# Tuning a helical minibinder against profilin

Target, a profilin from Neoheterodontei: MSWDDHVKSLMKGPGMQMAGIFGMDGNPWAKSAGFNPSVPEVARLVRLVQGGDPGGEGITLCGIKYMYRSPADDGLLTVLSLGGEEKYVCNVCQSTKGVVLGVSLASSAGASREYMDKYKNYLKGIGY

Starting binder, 63 residues: SYSREELIRLMGLTEEEYEGVLDAIRELDPEEMREFLRGTMAMNGITPEEQDAMIASLEEMAQ

This is the structural model for those sequences.
Amino acid sequence: MSWDDHVKSLMKGPGMQMAGIFGMDGNPWAKSAGFNPSVPEVARLVRLVQGGDPGGEGITLCGIKYMYRSPADDGLLTVLSLGGEEKYVCNVCQSTKGVVLGVSLASSAGASREYMDKYKNYLKGIGY
Amino acid sequence: SYSREELIRLMGLTEEEYEGVLDAIRELDPEEMREFLRGTMAMNGITPEEQDAMIASLEEMAQ
Repeated sequence: MSWDDHVKSLMKGPGMQMAGIFGMDGNPWAKSAGFNPSVPEVARLVRLVQGGDPGGEGITLCGIKYMYRSPADDGLLTVLSLGGEEKYVCNVCQSTKGVVLGVSLASSAGASREYMDKYKNYLKGIGY
Repeated sequence: SYSREELIRLMGLTEEEYEGVLDAIRELDPEEMREFLRGTMAMNGITPEEQDAMIASLEEMAQ
């Protein structure tokens, strides 16, 4: 499967609006149409999912500020969008070689988190 | 209890972001929203005791 095929599979997740797979440096391997977080934004999320100190600075994704959910479990971080009428969560899942991001409707946050975690484990199982 | 101005300052929010937090409290599952609030408050150095009081104030203001 190509990385684009994996992103298509991620987009089938509950309430999934945008998805992408990135290297640990924040550079995209593949992403859904219109999902354009900056490299520094993704690199910060990678550091946070790895247990890095969040400090007092806000978290952004595509220029939108997010609230930080309690410290990441084993390679999983969830953030909630601030602003706008519609609320989104971004689940950040670290695999062996990269990170998987899924932005879903906040109303689907629990189900999308479970889907993302399973997909991350699948990638780890095939060596990624 | 905490005032609106204190909550904005302590959580590092703009006025618009604060209103977004209240909207989220009204719209989302309360347990899920409390997890986001606790995580964000902890990131800003807020103790668990302070978190409890701040969450109660936010939930009251969202009613």

The site was a stretch of profilin's sheet, including M67, T78, V79, L80 and V89, with K65 and the loop residues P54, Y68, R69, L82 and K87 around it. The binder laid helix 3 across this surface, helped by helix 2 and the neighboring loops. All structures and binding effects here were computed, not measured.

Each trial mutated the best design so far, called the template. Mutations always refer to the binder.

## Helix 2 and the sheet face

Trial 1 made the change D23Q/A24I, and the predicted result was a decline in binding. On helix 2, A24 had only grazed profilin's L80 and K87, whereas I24 pressed against both and reached M67 and L82; Q23 stayed peripheral. The binder's E17 and L37 lost their contacts with target L82 and M67, so the larger side chain may have displaced its neighbors.

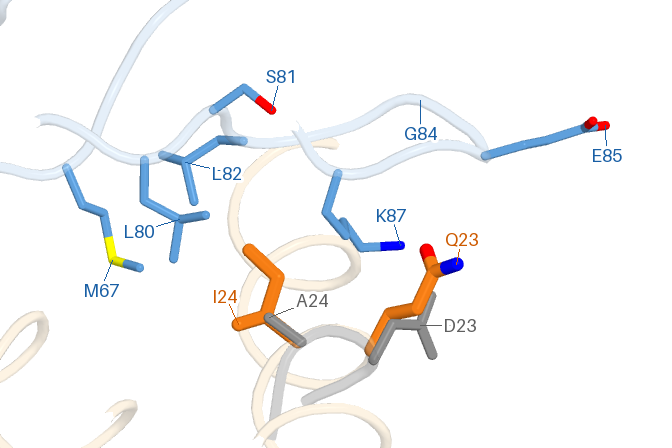
A24I and D23Q near target M67, L80, L82 and K87, with old side chains in gray, new ones in orange and target residues in blue. Dashes in these pictures mark polar contacts in a single prediction; a bond that most other predictions lack is treated as absent in the text.

In trial 2, the computed affinity of G12Q/E27T/F36Q came out far behind the template's. The variant could not be placed reliably. F36, on helix 3, had sat among profilin's R69, T78, V79, L80 and V89, a largely nonpolar patch that probably suited glutamine poorly, though the other mutations may have contributed.

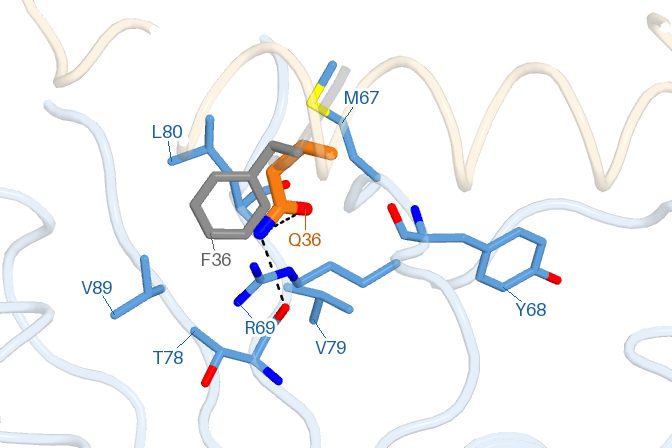
F36Q with target R69, T78, V79, L80 and V89.

For trial 3, one would expect A24P/E27G/E35A to bind far more weakly than the template. Again no dependable binding mode emerged. Proline and glycine both tend to destabilize helices and may have disrupted helix 2, while alanine removed the side chain that had rested against target R69.

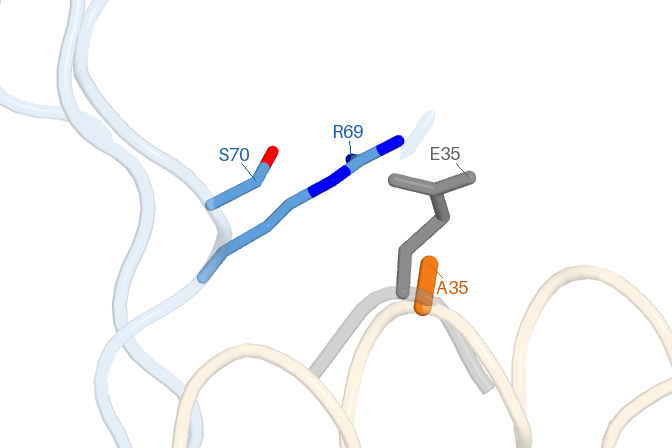
E35A beside target R69 and S70, with the variant laid onto the earlier design's pose.

Trial 4's E17M/G20A/F36L seemed, in the model, to hurt binding badly. It removed the charge that paired with profilin's K65, added a methyl near its K87 and replaced the ring on the sheet. With the variant's placement uncertain, these effects could not be separated.

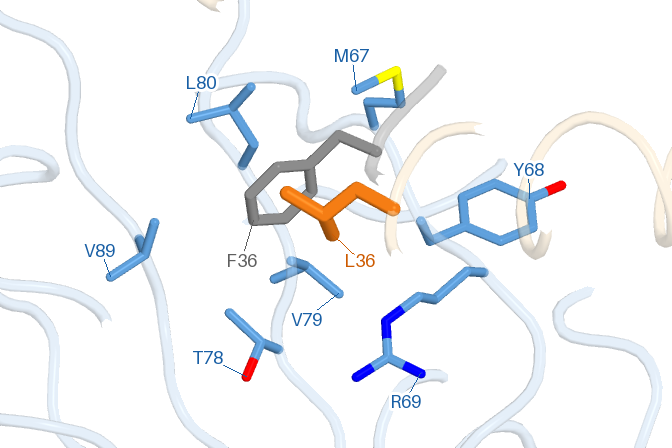
F36L with target M67, R69, L80 and V89.

Trial 5 introduced E17T/E35L, with essentially no change in predicted binding. T17 still touched target L82, but the salt bridge to K65 went, as did the backbone hydrogen bond from the binder's G12. L35 kept target R69 and added packing and a backbone hydrogen bond with S70, while binder E32 paired with target R113. Gains and losses may have canceled.

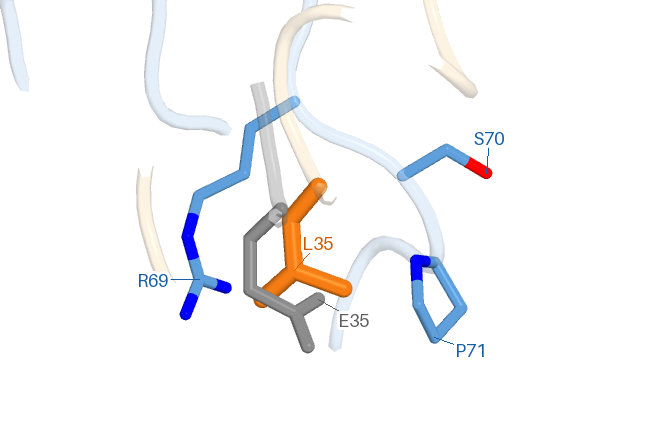
E35L beside target R69, S70 and P71.

## The loops and the rim

In trial 6, the modelled affinity of A24S/L28F/N44Y came out ahead, and this became the template. N44 had made no stable contact, but Y44 lay against profilin's G58, as M43 now did too. In the loop before helix 3, F28 kept target A106 and gave up L80; S24 remained marginal. A ring can lie closely over a glycine, which might explain the gain, but no mutation was tested alone.

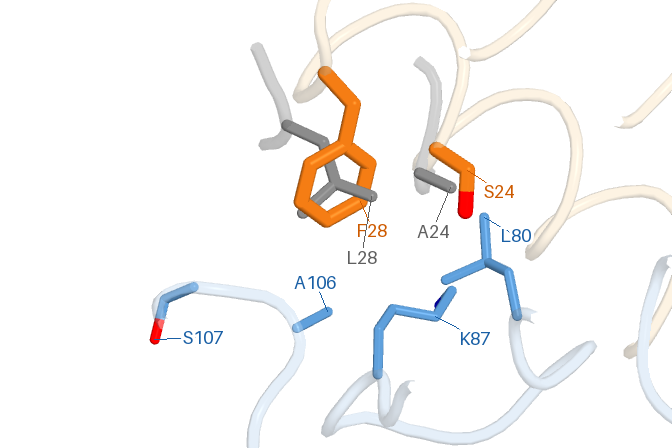
L28F and A24S near target L80, K87 and A106.

One would expect trial 7's L7V/G12N to bind more tightly than the template, and it too was carried forward. Position 7, on helix 1, had no lasting target contact either way, and N12 made the same backbone hydrogen bond to profilin's K65 as G12. The contacts did not explain the improvement.

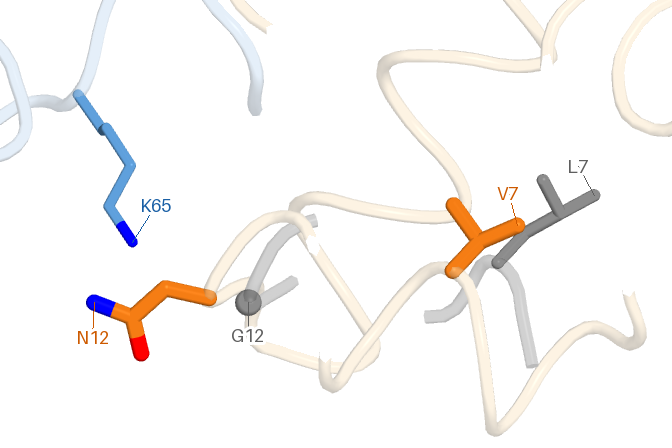
G12N and L7V, shown with target K65.

Trial 8's N12W/D23K/F28A appeared to hurt predicted binding severely. F28 had covered target K87 and A106, and alanine reached neither. W12 kept the backbone bond to K65, and the binder gained hydrogen bonds from K23 to target E85 and from G20 and S24 to K87. Exposed polar bonds compete with water and may have been poor compensation for the ring.

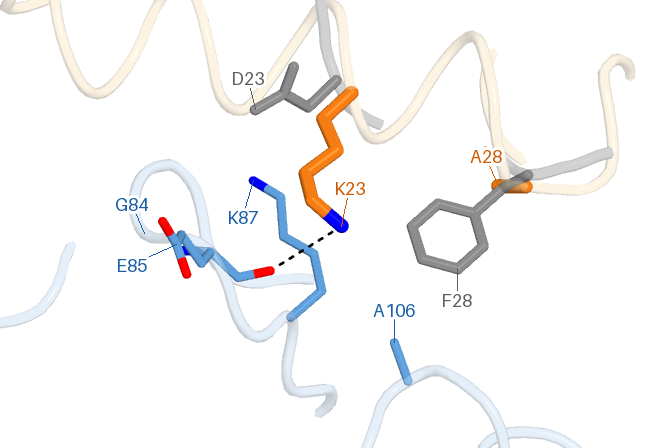
F28A and D23K near target E85, K87 and A106.

## Helix 3 and its neighbors

Trial 9 made the change M33W/F36W/M43Y, and computed binding fell steeply. W36 touched the same residues as F36, W33 leaned on profilin's M67, and Y43 added a hydrogen bond to its G58 backbone. Binder V21 gained target L82, while F28 lost A106. Crowding was plausible, but the contacts hardly accounted for so large a drop.

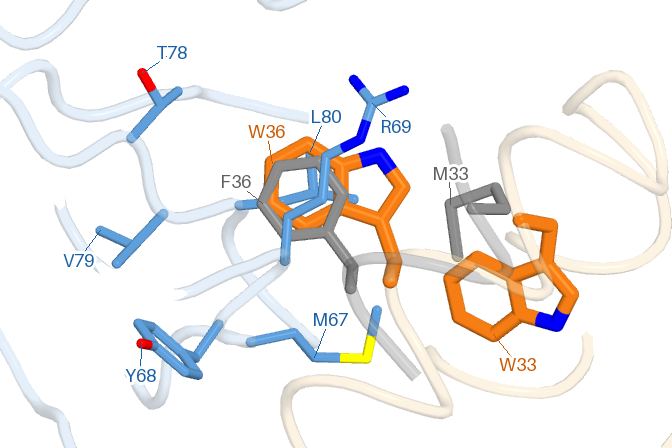
F36W and M33W against target M67, R69 and L80.

In trial 10, the predicted affinity of F36Y/M43W fell far short of the template's. Both residues kept their partners, and W43 added a hydrogen bond to the target's G55 backbone, although binder Y44 left G58. Burying a hydroxyl at 36 or extra bulk at 43 could have been costly; the contacts did not settle it.

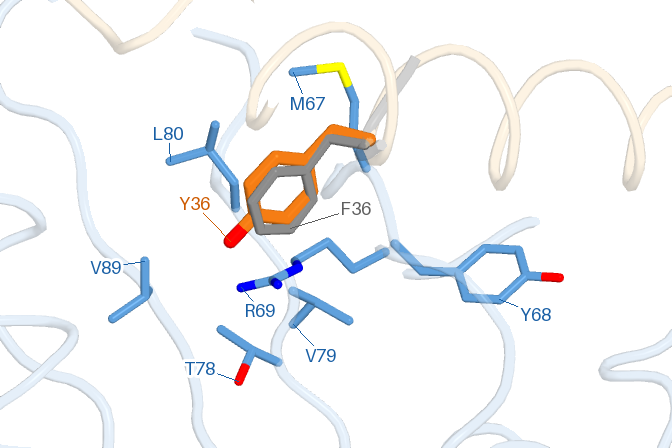
F36Y with target M67, R69, T78, V79 and L80.

For trial 11, one would expect E16A/T40Y to bind more weakly than the template. Position 16 only skimmed the target before and after. T40 had touched profilin's M67 and hydrogen-bonded to its Y68 backbone; Y40 kept M67 and reached L82 but lost that bond, a likely cost. Binder Y44 also came off target G58.

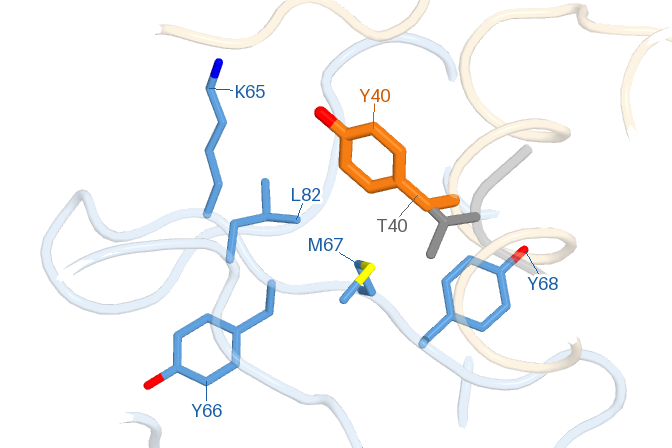
T40Y near target M67, Y68 and L82.

Trial 12's V21W/S24Q/Y44H seemed very damaging to binding in the calculation. No trustworthy placement was found. V21 and S24 had faced profilin's M67, L82, L80 and K87 with only light contact, and larger residues may not have fitted there. The tyrosine over target G58 was replaced as well.

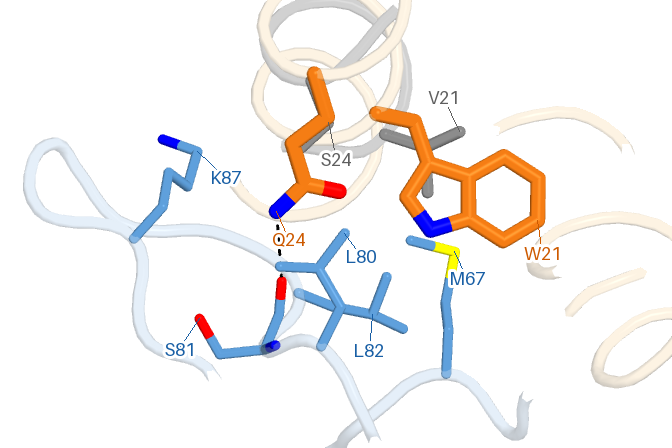
S24Q and V21W near target M67, L80, L82 and K87.

Trial 13 made the single change E32W, and the predicted outcome was a large improvement, making it the new template. E32, early in helix 3, had bridged to profilin's R69 in the starting design but by now had no consistent partner. W32 lay against the target's L80, V89 and A109. The indole most likely buried nonpolar surface that glutamate had left open, outweighing F36's lost contact with target Y68.

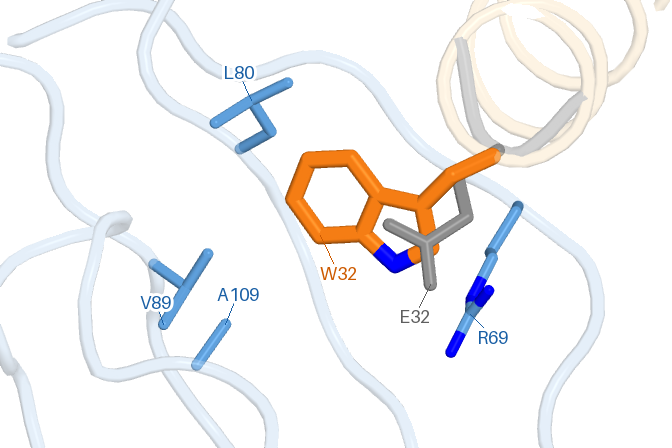
E32W with target R69, L80, V89 and A109.

In trial 14, the computed affinity of T40Y alone came out behind the template's. Tyrosine again touched target M67 and L82 but lost the hydrogen bonding to Y68, including a backbone-to-backbone bond. A small residue here probably let helix 3 approach profilin's main chain closely, and this mutation could account for the decline in trial 11.

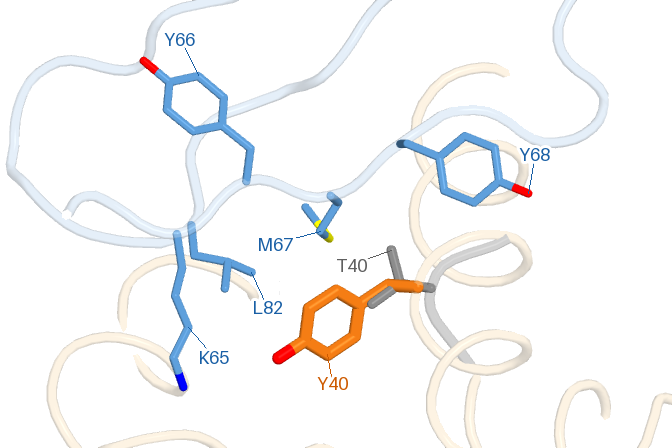
T40Y beside target K65, M67, Y68 and L82.

One would expect trial 15's F36D to bind far more weakly than the template. Aspartate kept profilin's M67 and formed a salt bridge with R69, but abandoned T78, V79 and L80. The binder's W32 also lost target L80 and V89, suggesting that the ring at 36 had supported its neighbor. New polar bonds evidently did not repay the lost hydrophobic burial.

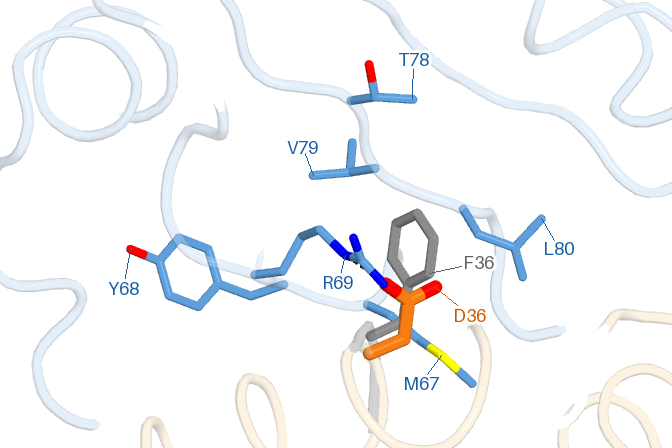
F36D with target M67, R69, T78, V79 and L80.

Trial 16's E17K/E35H/F36A looked strongly harmful to modelled binding. The binder adopted a different pose: K17 paired with target E86 instead of facing K65, H35 moved from R69 to D53, P54 and G56, and A36 sat by P54 and Y68. Losing the ring and both acids probably removed much of what had held the original arrangement.

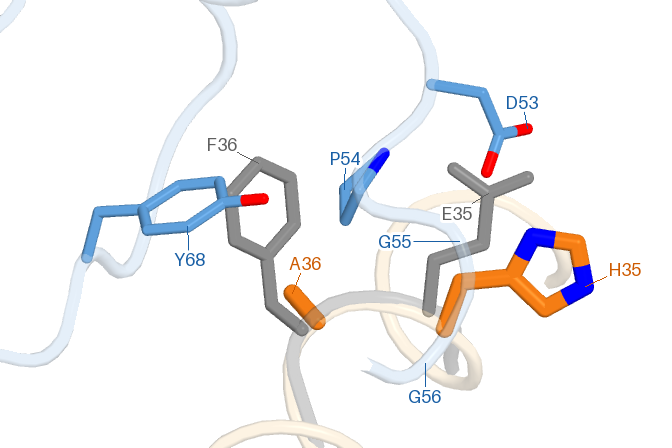
F36A and E35H near target D53, P54, G56 and Y68, with the old binder laid onto the new pose.

## The flanks and center of the patch

Trial 17 introduced L13Y/F28M, and predicted binding declined. Y13 touched profilin's L82 just as leucine had. M28 kept target K87 but traded A106 for L80, which the binder's W32 and F36 already covered. That may have been a poor exchange, though the tyrosine could share the blame.

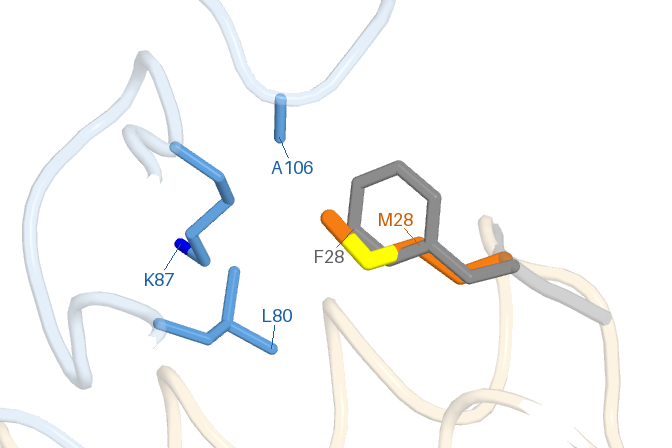
F28M near target L80, K87 and A106.

In trial 18, the computed affinity of E17N/S24E/F36I came out far behind. I36 was still hydrophobic but no longer reached profilin's T78 and V79. N17 lost the K65 salt bridge, while E24 settled against target L80 and K87. Binder W32 also left target A109 and T40 lost its backbone-to-backbone bond with Y68, suggesting that helix 3 sat less well.

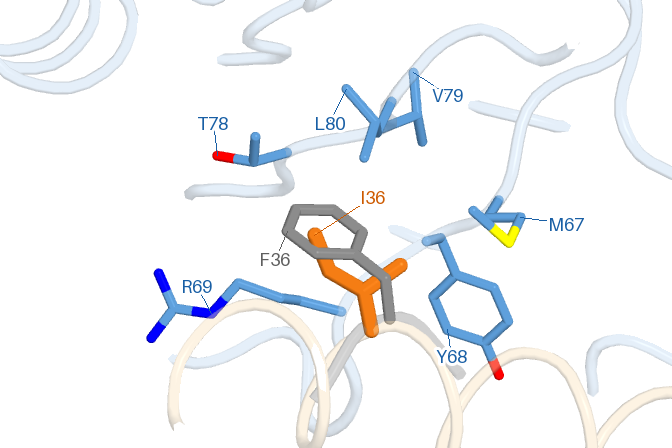
F36I with target M67, Y68, R69, T78, V79 and L80.

## What this profilin site wants

The best design was trial 13's, carrying L7V/G12N/A24S/L28F/E32W/N44Y. It was predicted to bind far better than the start, with a confidently modelled interface.

Final binder: SYSREEVIRLMNLTEEEYEGVLDSIREFDPEWMREFLRGTMAMYGITPEEQDAMIASLEEMAQ

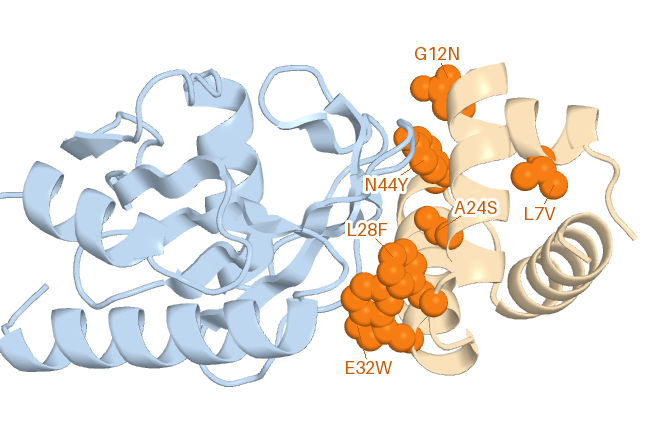
The final complex, with the target in pale blue, the binder in pale orange and side chains that differ from the start as orange spheres.

The predictions favored an aromatic pair on helix 3: F36 over profilin's M67, R69, T78, V79 and L80, and W32 over its L80, V89 and A109. Tryptophan at 32 gave the clearest gain. Every variant replacing F36 fared far worse, even with another ring, although only aspartate was tested alone. At binder position 40, the predictions preferred small threonine, hydrogen-bonded to the target's Y68 backbone, over tyrosine.

Around that center, they favored F28 against target K87 and A106, methionines at 33 and 43, and Y44 by the target's glycine-rich loop, all on evidence from combined mutations. Binder E17 and E35 paired with target K65 and R69, but an earlier template tolerated replacing both, so they looked secondary.

The predictions argued against enlarging binder positions 21, 24, 33 and 43 or putting helix breakers in helix 2, again only in combination, and against trading hydrophobic cover of the sheet for salt bridges or exposed hydrogen bonds.